# Mutations in a minibinder against ribosome maturation factor RimM

Target, RimM from Bacteroidales: MITLDRLTPIGRLGKPHGINGEINAYLDVDIDIDSLKRIILMIDGIYVPFFIASMRQKRSDTFIMALDDINNEREAAELTNHPLYVLTSDNVIAEDDIDEDDRGLYASDLIGFTVIDDATRQTVGEITDINDSTENVLFVVATPSSATVYLPVADEFITEIDTDRRILRMNLPEGILDL

Starting design, a 77-residue minibinder: SIILFDEDVRRKAREAGFDEDNLEILEKVLEANAEFGVMTPEDLEIYLEQARKSVKWVIMEFKFFLKYELPELRRRR

Modelled complex:
């Protein structure tokens, strides 16, 4: 039995789209569309599941869905204006990589952090300064041998920031640690 | 809980609006329930009461269970 404690609300269905059973969907959370295979609607006190046959984006938060077994406008009209859910266990809700609080986390806030190469799990060193004298901002990292390494401040190389443990994990390109 | 697909269950389902195709689907759900214990007798009574309003929505949930959840339960066992 599908129960509310298994469900995450993601939006609402709208009106039929066309004559072949497609329906508008308005999503208010960020969804991994490629992973979304099924939805649940609350209809007449029942959480009713539907399989998605196809889905395409109409606007930034608006989609057109084709559902299995919904083949005409009349059938689609029965679904209009119902709250739209997914199974929480399907894990289709996209997570933000950065929230508003991270907007205040500047490169200089990472001074004193230990850099770990994510691939090797080896400690690279400690961030002692930020070099921002060029267009490319660099971490200045002191290695255990007292040598200095310059690492790019770019999100594409950062895999994790652990502010509690003061650890920065980076996925570094080959050769970047070469002298 | 085990729920037998007996004459009493068939009668209650027909009274709730199940046709013969719907009864076949219910039988498959109750067979799966005997294997995995996913439905109580109280749950069945709730479904039958809901079916008095709309049999098709109840059947959509049963089909979803048979098509999606049941294979997953068997694979993980």
């Amino acid at each position: 039995m599908i129960t509310l404690d298994r469900l995450t609300p993601i939006g609402r269905l709208g009106k039929p789209h066309g004559i072949n059973g497609e329906i508008n969907a308005y999503l208010d959370v960020d969804i991994d569309i490629d992973s979304l295979k099924r939805i649940i609607l609350m209809i007449d006190g029942i959480y009713v599941p539907f399989f998605i046959a196809s889905m395409r984006q109409k606007r930034s938060d608006t989609f057109i869905m084709a559902l299995d077994d919904i083949n005409n406008e009349r059938e689609a009209a029965e679904l209009t204006n119902h709250p739209l859910y997914v199974l929480t266990s399907d894990n289709v809700i996209a997570e933000d990589d950065i929230d508003e609080d991270d907007r205040g986390l500047y490169a200089s806030d990472l001074i004193g952090f230990t850099v770990i190469d994510d691939a090797t799990r080896q400690t690279v060193g400690e961030i002692t300064d930020i070099n921002d004298s060029t267009e490319n901002v660099l971490f200045v990292v002191a290695t255990p041998s007292s040598a200095t390494v310059y690492l790019p401040v770019a999100d594409e190389f950062i895999t994790e920031i652990d502010t509690d443990r003061r650890i920065l994990r980076m996925n570094l390109p080959e050769g970047i640690l070469d002298l | 809980s085990i729920i037998l697909f007996d004459e009493d269950v068939r009668r209650k389902a027909r009274e709730a609006g199940f046709d013969e195709d719907n009864l076949e689907i219910l039988e498959k759900v109750l067979e799966a329930n005997a294997e995995f214990g996913v439905m109580t007798p109280e749950d069945l009574e709730i479904y039958l009461e809901q079916a008095r309003k709309s049999v098709k929505w109840v059947i959509m949930e049963f089909k979803f269970f048979l098509k999606y959840e049941l294979p997953e339960l068997r694979r993980r066992r």

The site centers on the target strand that carries Val48, Pro49, Phe50 and Phe51. Around it lie the N-terminal Met1 and Ile2, a loop at Asp44 and Gly45, and charged residues including Arg6, Arg38, Asp69 and Glu78. The starting binder meets this surface mainly with helix 4, and also touches it with helix 3.

All structures, and all judgments of whether a mutation helps, harms or preserves binding, are computed rather than measured. Each trial mutates the template, meaning the best design so far, and the template changes only where stated.

Trial 1. For the Phe64→Leu variant, the predicted binding affinity declines sharply. In the template, Phe64 on binder helix 4 rests against target Ile2, Arg38, Pro49 and Phe51. With leucine, the binder cannot be placed reliably on the target. Leucine is hydrophobic but smaller and not aromatic, which suggests that this patch needs the broad, flat face of a ring.

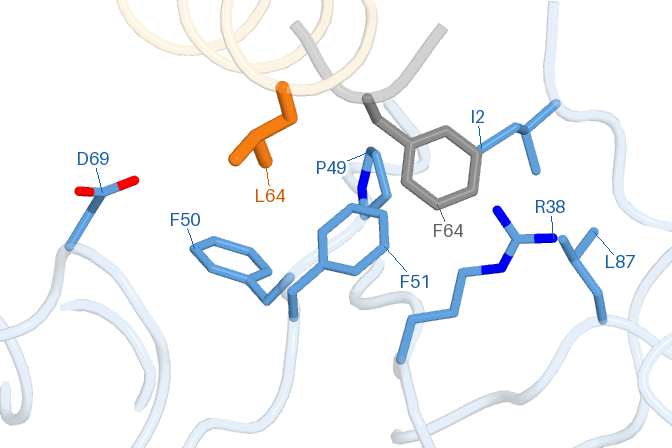
Phe64→Leu near target Ile2, Arg38, Pro49 and Phe51, with the old side chain in gray, the new one in orange and target residues in blue. Only one of the repeated predictions is pictured each time, with dashes for its possible hydrogen bonds; the text counts only contacts that most of the models share.

Trial 2. In simulations of the complex, the Lys56→His variant is predicted to bind less favorably than the template. Binder Lys56, on helix 4, forms a salt bridge with target Glu78, whereas the variant's position on the target is uncertain. Histidine is shorter and mostly uncharged at neutral pH, so it is probably a poor partner for the glutamate.

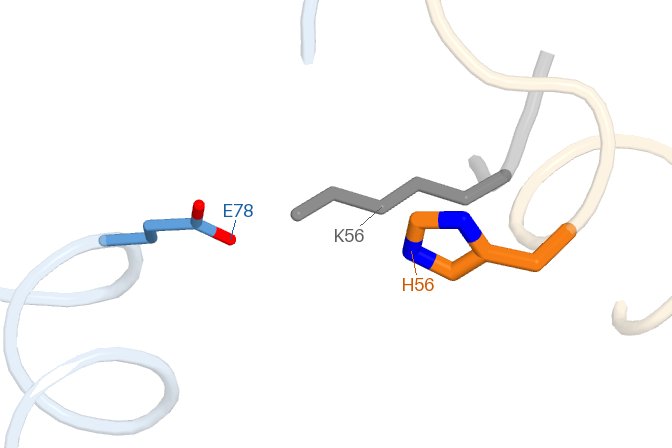
Lys56→His, shown with target Glu78.

Trial 3. The binder is modified through Val58→Leu, and its predicted affinity for the target rises. Both side chains at this helix 4 position only graze target Ile46. Elsewhere, binder Ser54 gains a hydrogen bond to target Asp44, and binder Gln50 and Glu61 settle against target Gly45 and Ile46, respectively. Binder Lys67 loses contact with target Phe51, as does binder Tyr68 with target Arg38. The larger leucine may act indirectly, by adjusting how the helix sits. Leu58 is carried forward.

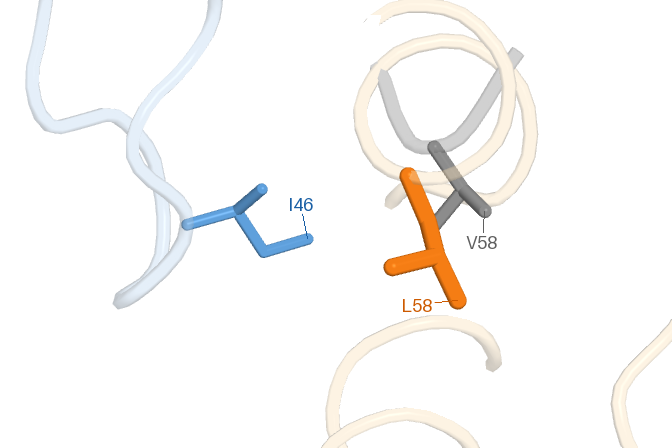
Val58→Leu, shown with target Ile46.

Trial 4. The Tyr68→Ser variant is predicted to be a weaker binder than the template. Binder Tyr68, on helix 4, lies against target Phe51, while serine scarcely reaches that residue or target Arg38. Binder Gln50 and Glu61 also lose some packing. Removing the ring probably leaves the target's phenylalanine less well covered.

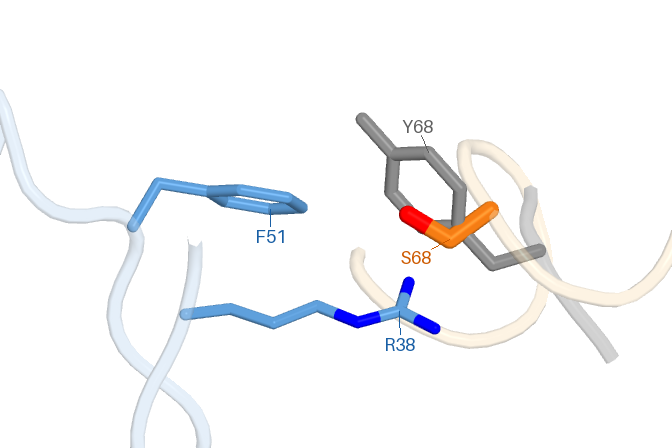
Tyr68→Ser, shown with target Arg38 and Phe51.

Trial 5. For the Phe65→Leu variant, the computed affinity declines. Binder Phe65, on helix 4, presses against target Met1, which leucine only brushes. The contact of binder Gln50 against target Gly45 is lost, along with the hydrogen bond from binder Ser54 to target Asp44. Methionine associates well with aromatic rings, and the smaller aliphatic side chain appears unable to substitute.

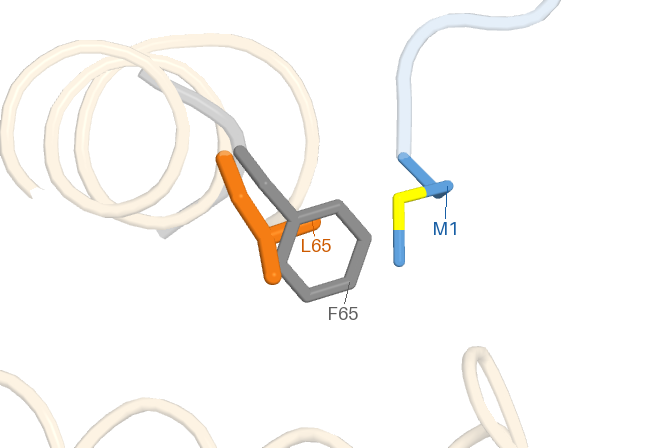
Phe65→Leu, shown with target Met1.

Trial 6. In the modelled complex, the Phe62→Tyr variant is expected to bind less favorably than the template. Either ring at this helix 4 position contacts target Met1, but binder Tyr47 loses its packing against that methionine, as does binder Gln50 against target Gly45. The added hydroxyl may be awkward to accommodate, although the contacts at position 62 itself do not explain the decline.

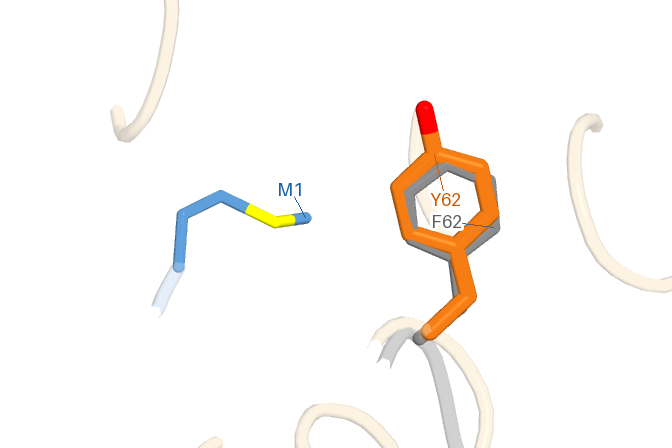
Phe62→Tyr, shown with target Met1.

Trial 7. The binder is modified through Gln50→His, and its predicted affinity holds about steady. On helix 3, histidine reproduces glutamine's hydrogen bond to the backbone of target Gly45 and its packing against target Gly45 and Ile46. At target Asp44, a contact from binder Lys53 appears and the hydrogen bond from binder Ser54 disappears. The two polar side chains seem to serve equally well, and the template keeps Gln50.

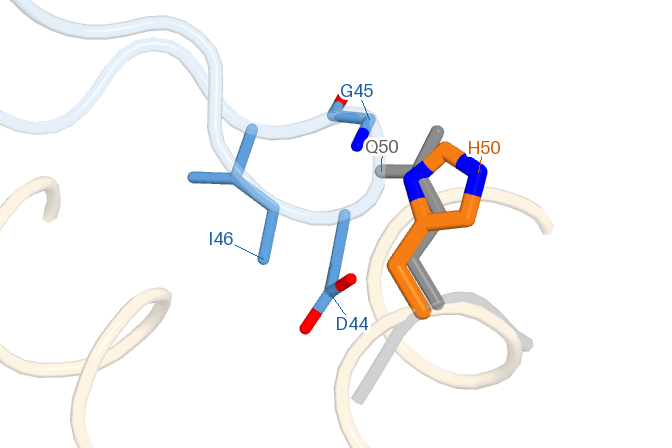
Gln50→His, shown with target Asp44, Gly45 and Ile46.

Trial 8. The Met60→Arg variant is predicted to be a stronger binder than the template. Binder Met60, on helix 4, lies across target Val48 and Phe50. Arginine preserves that packing while adding a hydrogen bond to the backbone of target Pro49 and a salt bridge with target Asp69. Binder Met39 also comes to touch target Met1. Arginine's aliphatic stem probably stands in for methionine, while its charged tip reaches polar partners beside the hydrophobic patch. Arg60 joins Leu58 in the template.

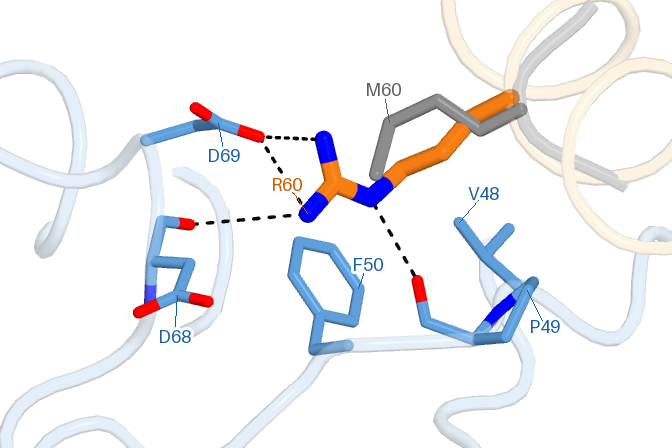
Met60→Arg, shown with target Val48, Pro49, Phe50, Asp68 and Asp69.

Trial 9. For the Trp57→Met variant, the predicted affinity declines steeply. Binder Trp57, on helix 4, spans target Ile43, Val48 and Phe50 on the strands and Glu78 and Leu79 on a helix. Methionine retains the strand contacts but loses those with the helix, and binder Met39 parts from target Met1. The wide indole ring likely fills a space that a slender, flexible chain cannot.

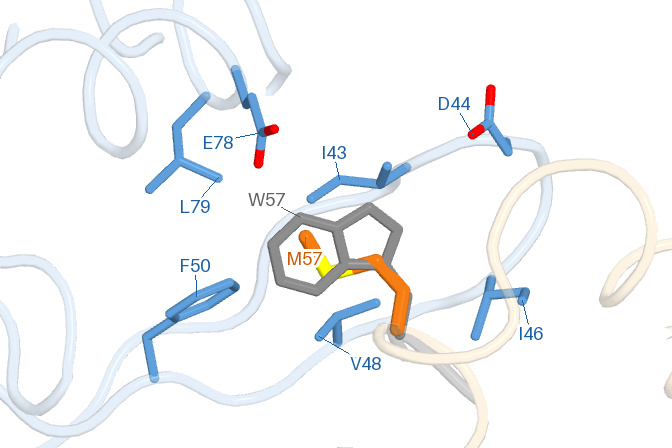
Trp57→Met, shown with target Ile43, Val48, Phe50, Glu78 and Leu79.

Trial 10. In simulations, the Phe64→Trp variant is predicted to bind about as favorably as the template. Tryptophan keeps the contacts with target Arg38, Pro49 and Phe51 and exchanges target Ile2 for Phe50, while binder Gln50 no longer rests on target Gly45. Set beside the leucine result, this suggests that position 64 needs a large aromatic side chain but accepts more than one shape. The template keeps Phe64.

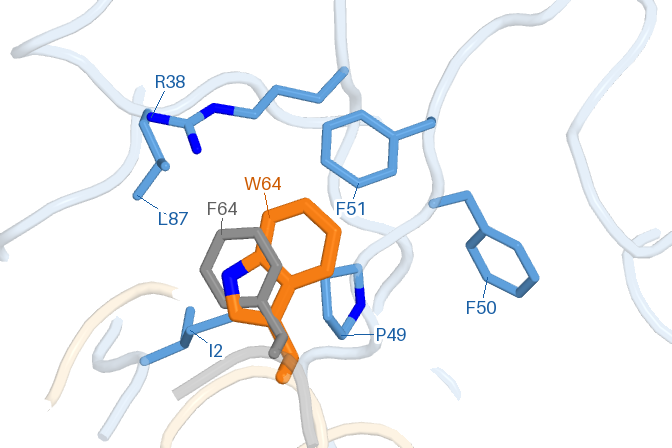
Phe64→Trp, shown with target Ile2, Arg38, Pro49, Phe50 and Phe51.

Trial 11. The binder, now carrying Arg60, is modified through Phe62→Tyr, and its computed affinity falls. As in trial 6, tyrosine maintains the contact with target Met1, and this time no other contact changes. The contacts leave the loss unexplained, but its recurrence suggests that a polar hydroxyl is unwelcome here.

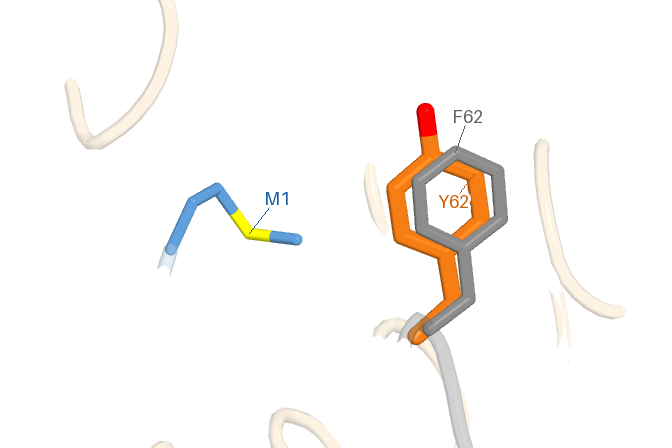
Phe62→Tyr, shown with target Met1.

Trial 12. The Phe64→Val variant is predicted to be a far weaker binder than the template. Valine still meets target Pro49 and Phe51 but falls short of target Ile2 and Arg38. Binder Met39 and Phe65 lose their packing with target Met1, and binder Gln50 with target Gly45, although binder Glu61 now touches target Pro49. The result fits a need for a large ring, and valine's low helix propensity may add to the cost.

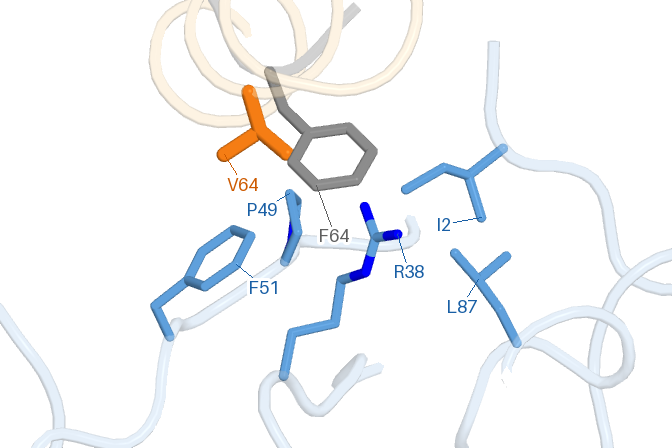
Phe64→Val, shown with target Ile2, Arg38, Pro49 and Phe51.

Trial 13. For the Ser54→Arg variant, the predicted affinity declines greatly. Binder Ser54 sits in the loop before helix 4, in only marginal contact with target Asp44 and Ile46. Arginine lies against that aspartate and forms a salt bridge with it, while binder Met39 loses target Met1. These contacts do not account for so large a drop. The loop may need a small residue to hold its shape, at a cost that a new salt bridge cannot repay.

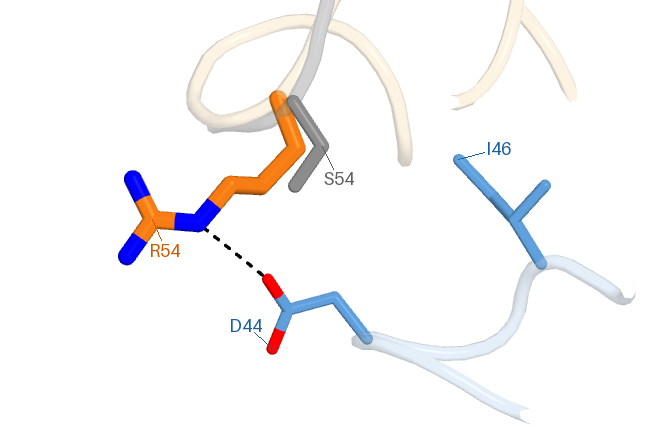
Ser54→Arg, shown with target Asp44 and Ile46.

Trial 14. In simulations of the complex, the Glu69→Arg variant is predicted to bind much less favorably than the template. Binder Glu69, on helix 4, forms a salt bridge with target Arg6, and no dependable arrangement of the complex emerges once it is replaced. Reversing the charge removes that pairing and probably sets two positive groups against each other.

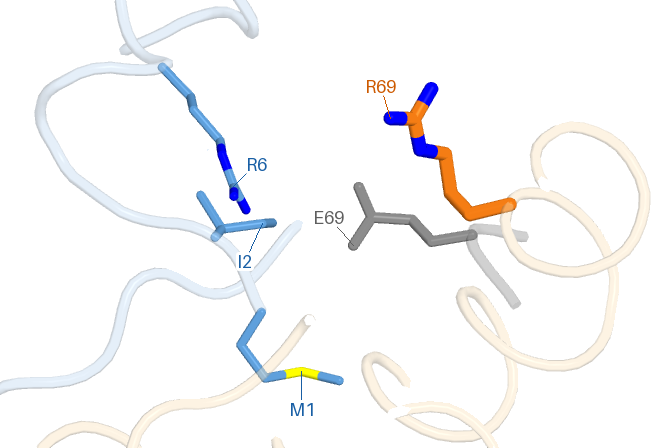
Glu69→Arg, shown with target Met1, Ile2 and Arg6.

Trial 15. The Arg60-bearing template is modified through Phe65→Leu, and its predicted affinity falls sharply. Leucine again makes only faint contact with target Met1, and binder Gln50 loses its packing against target Gly45. The direction matches trial 5 and supports a role for the ring, though the contacts do not explain why the penalty is larger here.

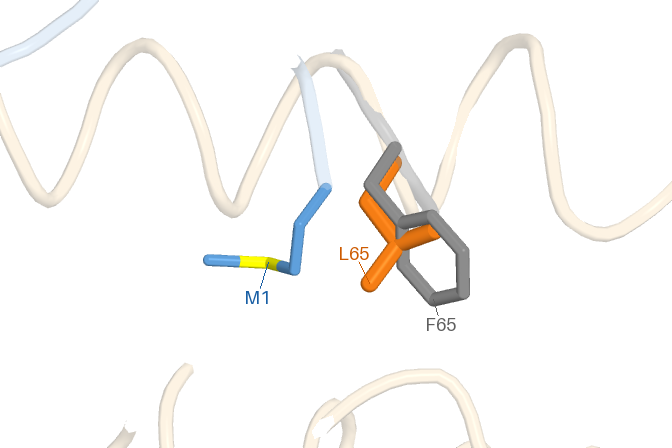
Phe65→Leu, shown with target Met1.

Trial 16. The Trp57→Val variant is expected to be a much weaker binder than the template. Tryptophan reaches from target Ile43, Val48 and Phe50 across to Glu78 and Leu79, whereas the valine variant yields no trustworthy model of the complex. As with methionine, hydrophobic character without the indole's size appears insufficient.

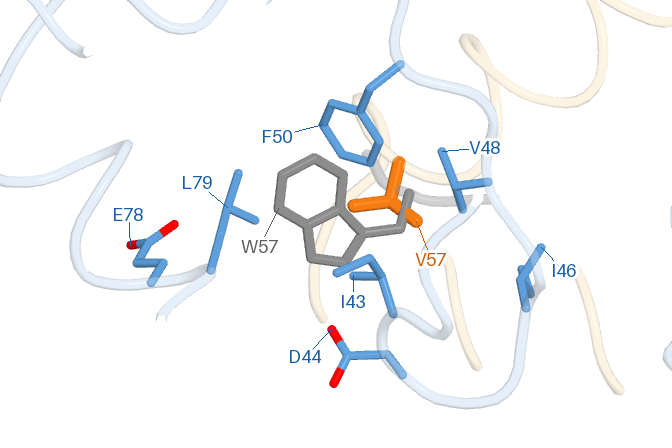
Trp57→Val, shown with target Ile43, Val48, Phe50, Glu78 and Leu79.

Trial 17. For the binder's Ile46→Tyr variant, the predicted affinity improves. This isoleucine, on helix 3, has no persistent contact with the target. Tyrosine rests against target Gly45 and hydrogen-bonds to its backbone, while binder Gln50 gives up its packing there and binder Met39 leaves target Met1. Glycine has no side chain to shield its backbone, which plausibly suits a long ring tipped with a hydroxyl. Tyr46 is carried forward.

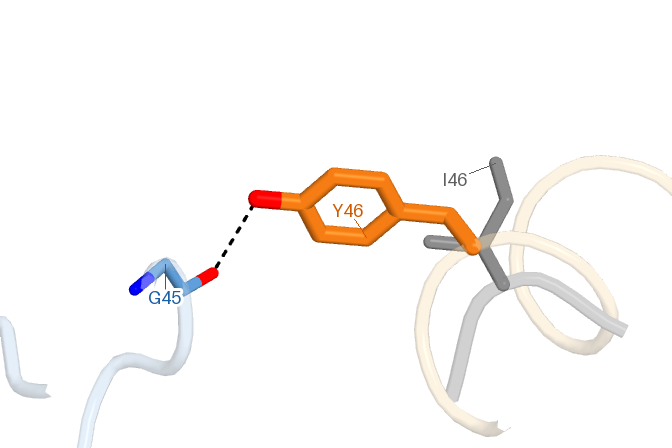
Binder Ile46→Tyr, shown with target Gly45.

Trial 18. In the modelled complex, the Phe65→Lys variant is expected to bind far less favorably than the template. Lysine hardly engages target Met1, where phenylalanine sits closely. Binder Glu61 loses its packing and backbone hydrogen bond with target Ile2, and binder Tyr46 its packing with target Gly45. A new hydrogen bond from binder Arg60 to the backbone of target Asp68 and a contact from binder Glu61 to target Pro49 do not compensate. As with leucine, losing the ring probably loosens the hold on the target's N-terminus, and the charge may be a further burden.

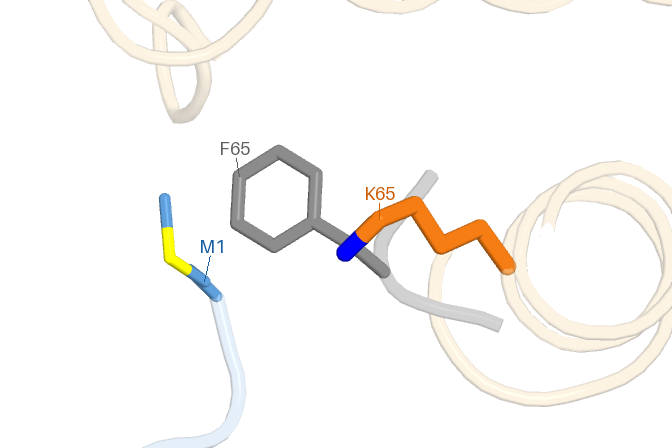
Phe65→Lys, shown with target Met1.

The best design combines Ile46→Tyr, Val58→Leu and Met60→Arg. It is predicted to bind far better than the starting design, and its interface is modelled with confidence.

Final design: SIILFDEDVRRKAREAGFDEDNLEILEKVLEANAEFGVMTPEDLEYYLEQARKSVKWLIREFKFFLKYELPELRRRR

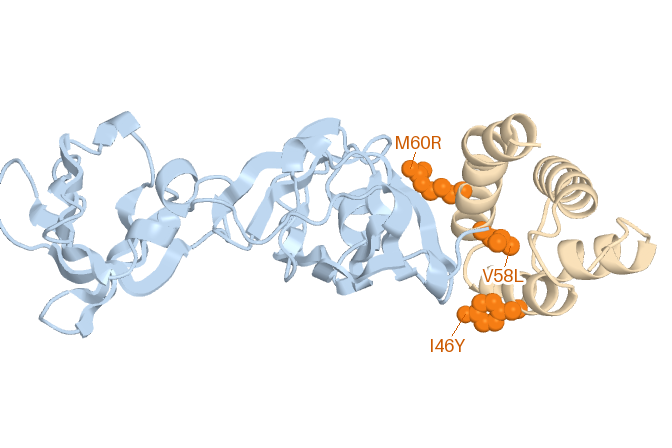
The whole final complex, with the target in pale blue, the binder in pale orange and the side chains that differ from the start as orange spheres.

Against this target, the predictions favor a helix that presents large aromatic side chains. Binder position 57 prefers tryptophan, which bridges the target's strands and helix, and position 64 accepts phenylalanine or tryptophan over target Pro49 and Phe51. Phenylalanines at binder positions 62 and 65 suit target Met1, and binder Tyr68 helps cover target Phe51.

Around this core, the predictions favor complementary charges: binder Lys56 with target Glu78, binder Glu69 with target Arg6, and binder Arg60 with target Asp69, the arginine also supplying hydrophobic packing. Hydrogen bonds to the target's backbone come from binder Tyr46, Arg60 and Glu61. Leucine is preferred to valine at binder position 58, probably for an indirect reason, and position 50 takes glutamine or histidine.

The changes that the predictions disfavor in the binder are smaller or nonaromatic side chains at positions 57, 64, 65 and 68, a ring hydroxyl at 62, loss of the charge at 56 or its reversal at 69, and a bulky arginine in place of the loop's Ser54, even though it offers a salt bridge.